Editing an antibody Fv against a C2 domain-containing protein

The surface covered by this antibody Fv was a patch of β-strands and adjoining loops on a C2 domain-containing protein from Xenocypridinae, where charged side chains lay among aromatic and aliphatic ones. All structures and outcomes below came from computational prediction, and real binding may differ.

Target sequence, possibly one domain of the protein: MAVFYDLRLMTLAVLMLVSQLDSASATVELRNLRGSKLSGDFGNKPDPYVLMYCNGQEKIARKKEATSNPDWTGQVFTFSSCKSGHKLRVEVWDEDPGKDDHMGTYQGNVGKGSSNPVKFSVGKGTVQFTYNVK

Starting Fv: VH: QVQLQQSGPGLVKPSQTLSLTCAISGDSIKSRHLSWNWIRQSPSRGLEWLGRIFYRGIWLNDYALSVKSRITINPDTSKNQFSLQLNSVTPEDTAVYYCARSDVLKLGAFDIWGQGTLVTVSS VL: DIQMTQSPSSLSASVGDRVTITCRASQTIYDELAWYQQKPGKAPKLLIYAASTLQSGVPSRFSGSGSGTDFTLTISSLQPEDFATYYCQQSNDRPTFGQGTKVEIK

Modelled complex:
């Protein structure tokens, strides 16, 4: 009787400690962000920027002027409260005088592990990135 | 041009709920790169961000960990307003409360502020 | 939470002086830093965002520099209207503010 209760309490305590350690150290890092063959309103080169969201945190990859192939691969976007099970949302926009245009959106559940590649269509082009969950 | 107008009571008794409202003119509360924040300031704690609500196709929020168990921020799109509710207040919640607009294109800087509301928590 | 530490806590300067205020983050915030001016009885006013970008309508005597953990606000030639308290604020994570630097005119 007492042995079974002690074992279950030990198991719950270990699960809570592991969960707390994961929560305390869990961080999503989004890397290798780039676009390919992106097109503006009139088939021209866009001025793309990217908005990223996870668990109430928001990041921007600041615009690249006049390019169909924006490259943010030198930047790391860190979400300190983002972990497996949260939704990661990535929006691609074209900055225009007066009104910016939405180009495409990715939304998915944050996975597990050290490498999560993502690639999604944006018009006739693509955007891709990789994230890890630390 | 863009203005944030605050309203709400300046005196709240301990254990009650602090309630404030911020009215937005010159912008839409649903603007896709803006966020709507509550910040407070007291002599002992300085400037302290409390939380925000924002629209990005869906409504999203984020709250400071120190108040997360007691805070709610709600939009009212029909009135172009957002609210602060802080439950179970104590005298340590006495502060000047500000609403503020932030802009992801300015890396989340607070570029428009309300005038502030002194809220005193006292018997 | 990311802690922001300002230096000095207060300073006295004369009109025309160059004033420098520093801000240090407890971890890298890249360039995700803003500076604010606050006068007694008023809300803070944004001066600088993205570490070095001047907010519209702010005099060019204000400038910001730094990246990573160490940041500086500079007033190149102090004016009587610059008597105020200055705050830094990071937005790399949930926003936090420095404790402020009070600038007093001699």
């Amino acid at each position: 009787m007492a042995v079974f209760y002690d074992l279950r309490l030990m198991t719950l305590a270990v699960l809570m400690l592991v969960s707390q350690l994961d929560s305390a150290s869990a961080t999503v890092e989004l890397r290798n962000l780039r676009g390919s063959k992106l097109s503006g309103d009139f088939g021209n080169k866009p001025d793309p920027y990217v908005l990223m969201y996870c668990n109430g945190q928001e990041k921007i990859a600041r615009k690249k002027e006049a390019t169909s192939n924006p490259d943010w691969t030198g930047q790391v976007f860190t979400f300190s409260s983002c972990k497996s099970g949260h939704k990661l949302r990535v929006e691609v926009w074209d900055e225009d005088p007066g009104k910016d245009d939405h180009m495409g959106t990715y939304q998915g559940n944050v996975g597990k592990g050290s490498s999560n590649p993502v690639k999604f269509s944006v018009g006739k082009g693509t955007v891709q990135f990789t994230y890890n969950v630390k | 041009q863009v203005q944030l107008q605050q309203s709400g009571p300046g005196l709240v008794k301990p254990s009650q709920t602090l309630s404030l409202t911020c009215a937005i003119s010159g912008d839409s509360i649903k603007s896709r790169h803006l966020s709507w924040n509550w910040i407070r300031q007291s002599p002992s704690r300085g400037l302290e961000w409390l939380g925000r609500i924002f629209y990005r196709g869906i409504w999203l929020n984020d709250y400071a960990l120190s108040v997360k168990s007691r805070i709610t921020i709600n939009p009212d799109t029909s009135k172009n307003q957002f609210s602060l509710q802080l439950n179970s207040v104590t005298p340590e919640d006495t502060a000047v409360y500000y609403c503020a607009r932030s802009d992801v294109l300015k890396l989340g800087a607070f570029d428009i502020w309300g005038q502030g509301t002194l809220v005193t928590v006292s018997s | 939470d990311i802690q922001m530490t300002q230096s000095p806590s207060s300073l006295s300067a004369s009109v025309g002086d160059r004033v420098t205020i520093t801000c240090r983050a407890s971890q890298t915030i890249y360039d995700e830093l803003a500076w604010y001016q606050q006068k007694p009885g008023k809300a803070p006013k944004l001066l600088i965002y993205a570490a070095s970008t001047l907010q519209s309508g702010v005099p060019s005597r204000f400038s910001g520099s730094g990246s990573g953990t160490d940041f500086t606000l500079t007033i190149s030639s102090l004016q009587p209207e610059d008597f105020a308290t200055y705050y830094c604020q990071q937005s790399n994570d949930r926003p936090t503010f420095g404790q402020g630097t009070k600038v007093e005119i001699k």

Numbering runs sequentially along each chain. Binder residues are marked VH or VL, and unmarked residues belong to the target. Each variant was compared with the working design, the best so far, which at first was the starting Fv.

Variant 1. VH R56Y, in CDR-H2, left the modelled interaction about as strong as before. The arginine had packed against and hydrogen-bonded to Y53, formed a salt bridge with E58 and made a backbone hydrogen bond with R89. Tyrosine still lay against Y53, and both packed and hydrogen-bonded with R89 and E91. The gains apparently balanced the losses, and arginine was retained.

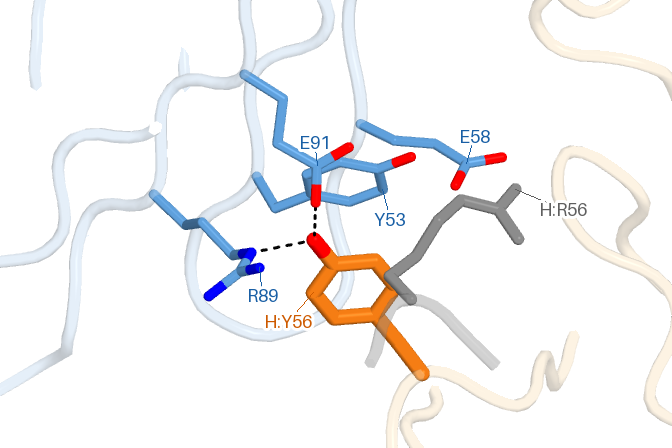
VH R56Y near Y53, E58, R89 and E91, with the old side chain in gray, the new one in orange and target residues in blue. Throughout, dashed lines are the polar contacts of just the one model drawn; a bond that most other predictions lack is treated as absent in the text.

Variant 2. VH S35K, in CDR-H1, was expected to hurt binding and was dropped. Serine had only grazed E58, whereas lysine packed against it and formed a salt bridge. However, VH R52 lost its hydrogen bond to the G56 backbone, and VH R32 its salt bridge with E91. Fitting in the longer side chain may have cost more than the new charge pair returned.

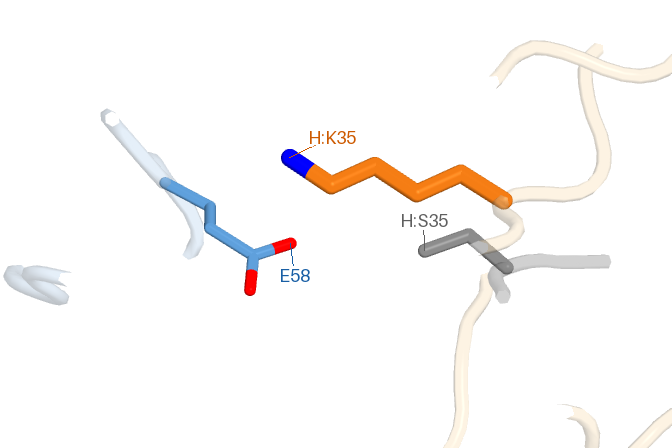
VH S35K beside the target's E58.

Variant 3. For VH F54M, in CDR-H2, the predicted effect was neutral, so phenylalanine stayed. Its ring had rested on Y53 and G56, while methionine rested on Y53 and E58. A flexible hydrophobic chain seemed to cover this spot about as well as an aromatic ring.

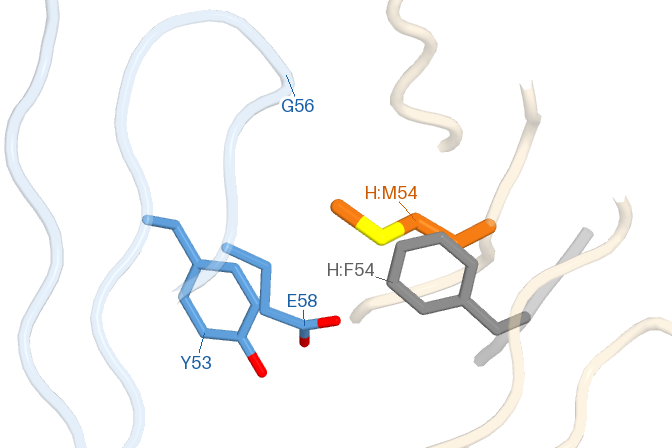
VH F54M with the target's Y53, G56 and E58.

Variant 4. VL D31L, in CDR-L1, was predicted to diminish binding and was set aside. Aspartate had formed a salt bridge with R62, but leucine found no lasting partner. VL N92 gained a hydrogen bond to K59, while VH R32 parted from E91. Losing the negative charge opposite R62 was the likeliest cause.

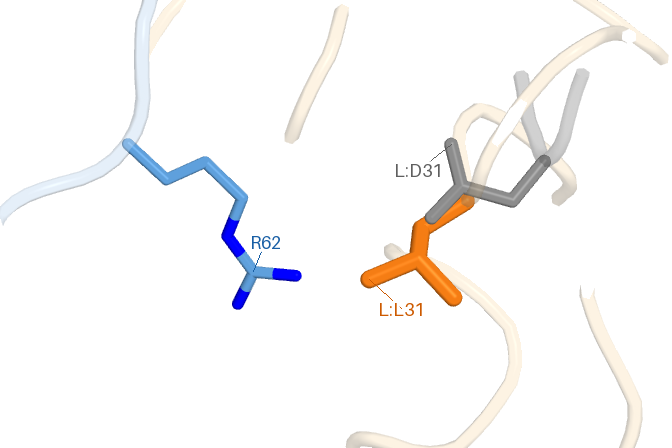
VL D31L near the target's R62.

Variant 5. VH R32S, in CDR-H1, made no appreciable difference to predicted binding and was not adopted. Arginine had paired with E91 while sitting close to the like-charged R89; serine engaged neither. Attraction and repulsion may have roughly cancelled, leaving that salt bridge worth little overall.

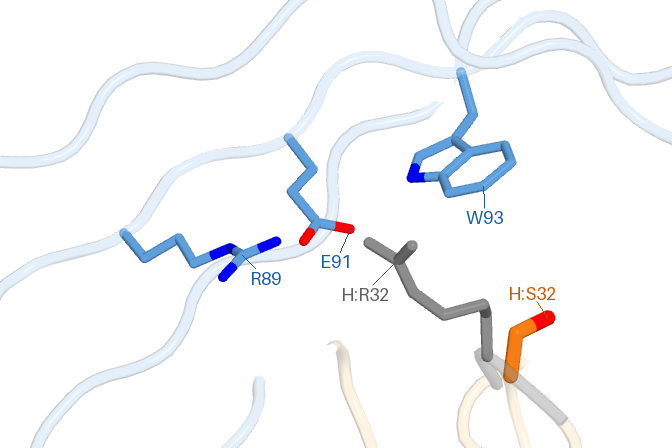
VH R32S with the target's R89, E91 and W93.

Variant 6. With VH R32G, the modelled interaction got weaker, and the edit was discarded. Glycine gave up the same contacts as serine had, so their loss could not explain the result. The extra backbone freedom of glycine may instead have loosened CDR-H1.

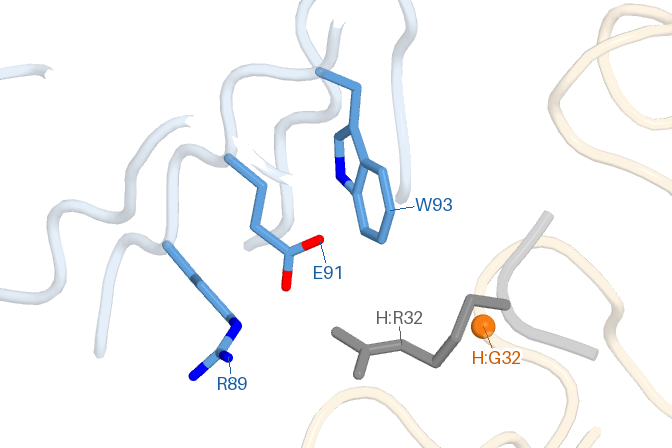
VH R32G with the target's R89, E91 and W93.

Variant 7. VH V104Y, in CDR-H3, was expected to give a much weaker binder and was rejected. Valine had nestled against L51, E58 and I60. With tyrosine, the model could not place the Fv reliably, so no new contacts could be read. The ring was probably too bulky for the site.

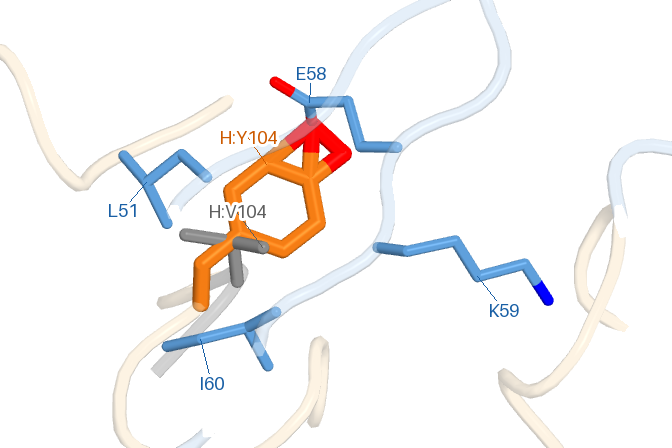
VH V104Y with the target's L51, E58, K59 and I60.

Variant 8. VH V104I was predicted to boost binding, and it entered the working design. Isoleucine kept the packing against L51, E58 and I60 and also reached K59, although neighbouring VH L105 slipped off Y49. The added methylene group plausibly filled the site better while preserving the branched, nonpolar character of valine.

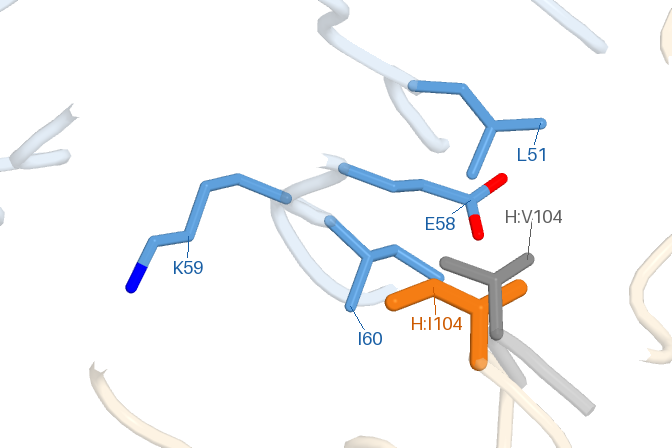
VH V104I with the target's L51, E58, K59 and I60.

Variant 9. For VH I104R, the predicted effect was negative, so isoleucine remained. Arginine packed against L51 and E58 and formed a salt bridge with the latter, but lost K59 and I60. The whole Fv shifted: CDR-L1 picked up Q75 and V76, while links to Y49, K59 and E91 broke elsewhere. A long, charged chain seemed to fit this partly hydrophobic site poorly.

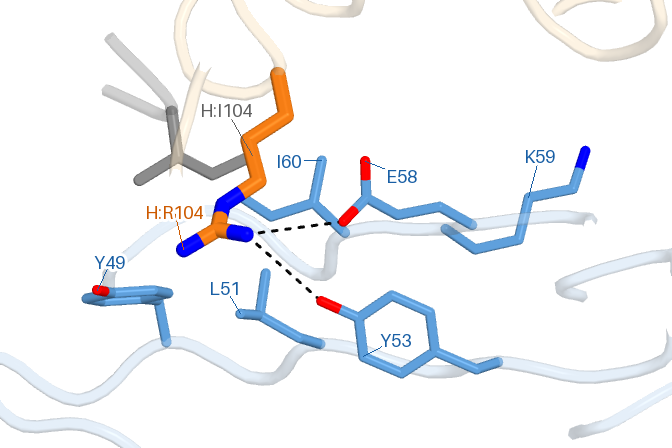
VH I104R with the target's Y49, L51, Y53, E58, K59 and I60.

Variant 10. VH L105K, in CDR-H3, made the modelled interaction stronger and was carried forward. In the working design, leucine had merely brushed I60. Lysine lay against Y49 and formed salt bridges with E95 and D100. Its hydrocarbon stem and charged tip appeared well matched to an aromatic ring with acidic residues nearby.

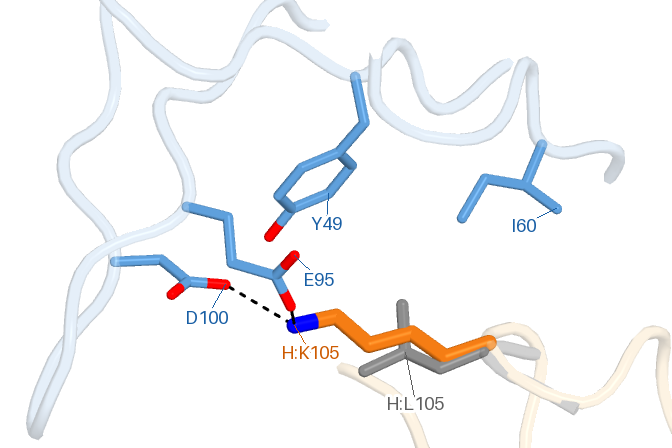
VH L105K with the target's Y49, I60, E95 and D100.

Variant 11. VL E32Y, in CDR-L1, was expected to yield a weaker binder and was not kept. Glutamate had formed a salt bridge with K59. Tyrosine packed against that lysine and hydrogen-bonded to the I60 backbone, while VL D93 lost its hydrogen bond to Q57. The new contacts apparently did not compensate for the lost polar ones.

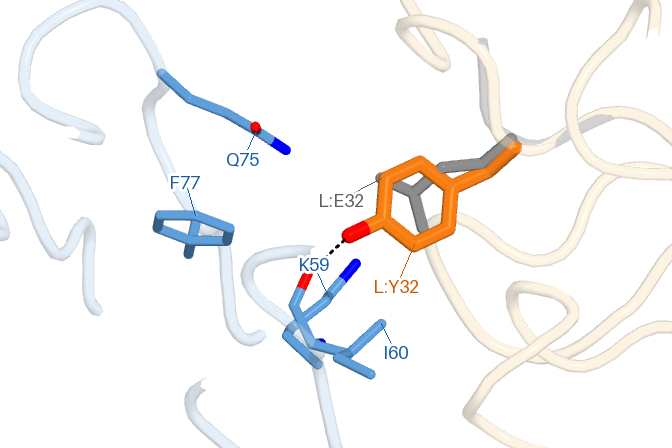
VL E32Y with the target's K59, I60, Q75 and F77, the old binder laid onto the new pose.

Variant 12. VH I58E, in CDR-H2, was expected to help binding and joined the working design. Isoleucine had made no persistent contact with the target, and glutamate only skimmed R89. So slight a contact hardly explained the gain, though longer-range attraction to the arginine may have contributed.

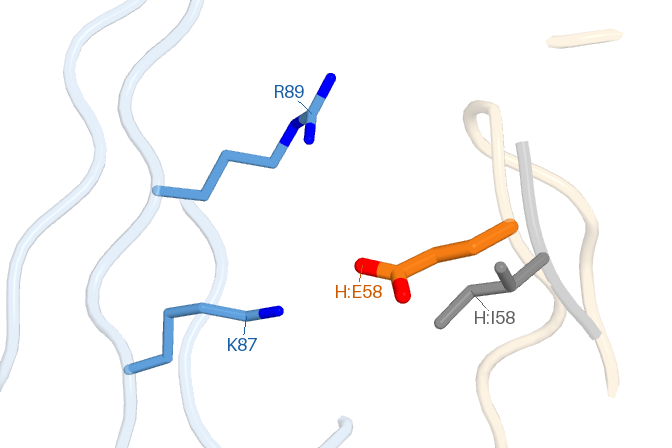
VH I58E near the target's K87 and R89.

Variant 13. VH I104T weakened the modelled interaction, and isoleucine was again retained. Threonine hydrogen-bonded to E58 and still packed against E58 and I60, but no longer reached L51. As with arginine, a polar bond to E58 seemed a poor exchange for fuller hydrophobic packing.

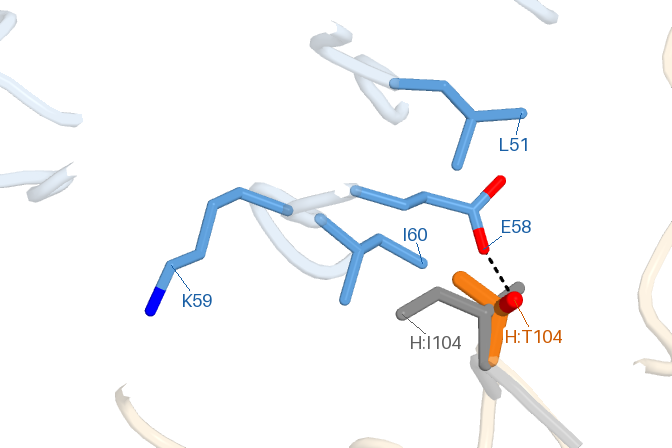
VH I104T with the target's L51, E58, K59 and I60.

Variant 14. VL R94W, in CDR-L3, was predicted to diminish binding sharply and was abandoned. Arginine had hydrogen-bonded to S81, whereas tryptophan simply packed against Q57 and S81. A large, rigid ring may have suited this polar spot badly, although the local contact changes alone did not explain so large a loss.

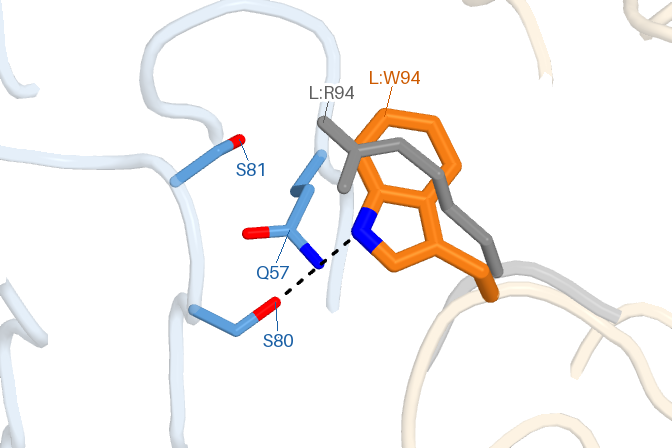
VL R94W with the target's Q57, S80 and S81.

Variant 15. The predicted effect of VH R56K was negative, and arginine stayed. Lysine preserved the salt bridge with E58 but lost both the packing and the hydrogen bond with Y53. Tyrosine had earlier been tolerated without that salt bridge, which suggested that a flat, hydrogen-bonding group against Y53 mattered more than charge alone.

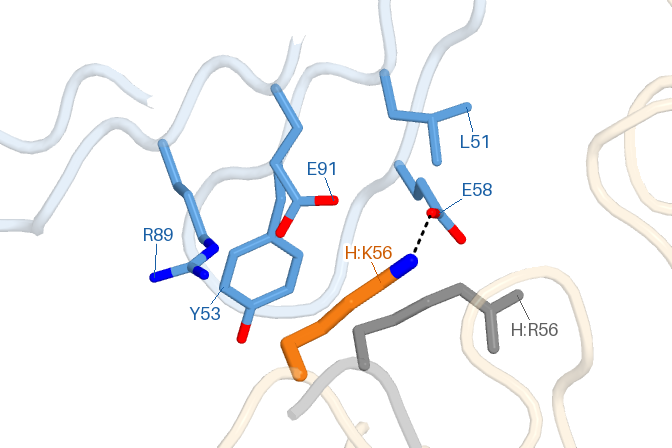
VH R56K with the target's L51, Y53, E58, R89 and E91.

Variant 16. With VH L107E, in CDR-H3, the modelled interaction got far weaker, so leucine was kept. It had packed against R62, whereas glutamate made only glancing contact with I60 and R62 and formed no salt bridge. VH S35 gained a hydrogen bond to E58, but VH F54 lost Y53 and VH D62 lost G56. The position seemed to need nonpolar packing despite facing an arginine.

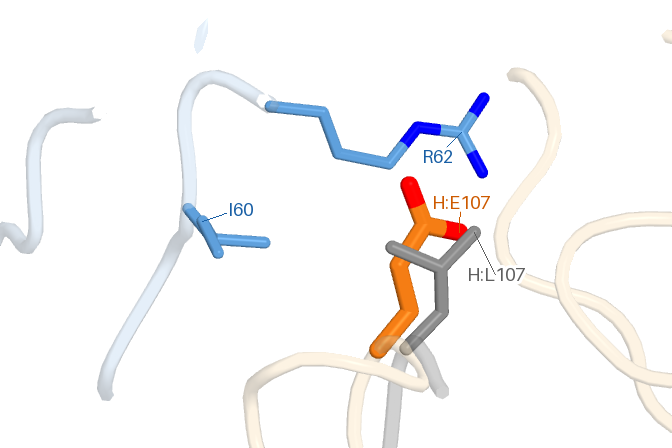
VH L107E with the target's I60 and R62.

The best design overall combined VH I58E + V104I + L105K with an unchanged VL. It was expected to be a much stronger binder than the starting Fv, and its interface was predicted with confidence.

Final Fv: VH: QVQLQQSGPGLVKPSQTLSLTCAISGDSIKSRHLSWNWIRQSPSRGLEWLGRIFYRGEWLNDYALSVKSRITINPDTSKNQFSLQLNSVTPEDTAVYYCARSDIKKLGAFDIWGQGTLVTVSS VL: DIQMTQSPSSLSASVGDRVTITCRASQTIYDELAWYQQKPGKAPKLLIYAASTLQSGVPSRFSGSGSGTDFTLTISSLQPEDFATYYCQQSNDRPTFGQGTKVEIK

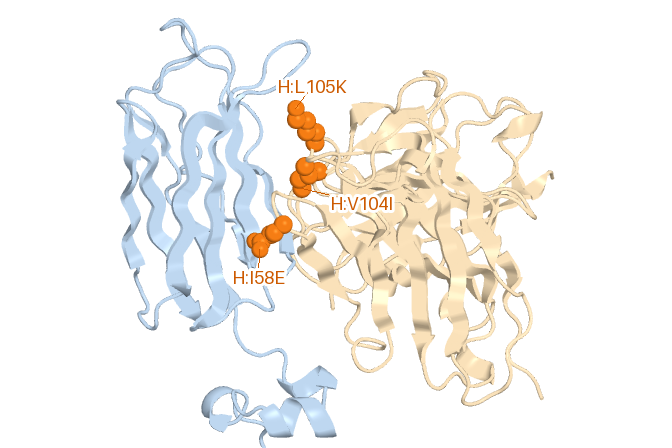
The whole final complex, with the target in pale blue, the binder in pale orange and side chains that differ from the start as orange spheres.

Against this target, the predictions favored a medium-sized, branched hydrophobic residue at VH 104 to pack against L51, E58 and I60, with isoleucine the best tried. They favored lysine at VH 105 for Y49, E95 and D100, and leucine at VH 107 against R62. Y53 was well served by phenylalanine or methionine at VH 54 and by arginine or tyrosine at VH 56. Acidic residues were preferred at VH 58 near R89, at VL 31 opposite R62, and at VL 32, although the last showed no salt bridge with K59 in the final model. CDR-L3 supplied hydrogen bonds, from VL N92 to K59, VL D93 to Q57 and S80, and VL R94 to S81.

The predictions argued against bulky or polar residues at VH 104, glutamate at VH 107, tryptophan at VL 94, glycine at VH 32, and lysine at VH 35 or VH 56. A salt bridge with E58 was not enough to rescue an edit; in these models, new charges helped where they left the surrounding contacts intact.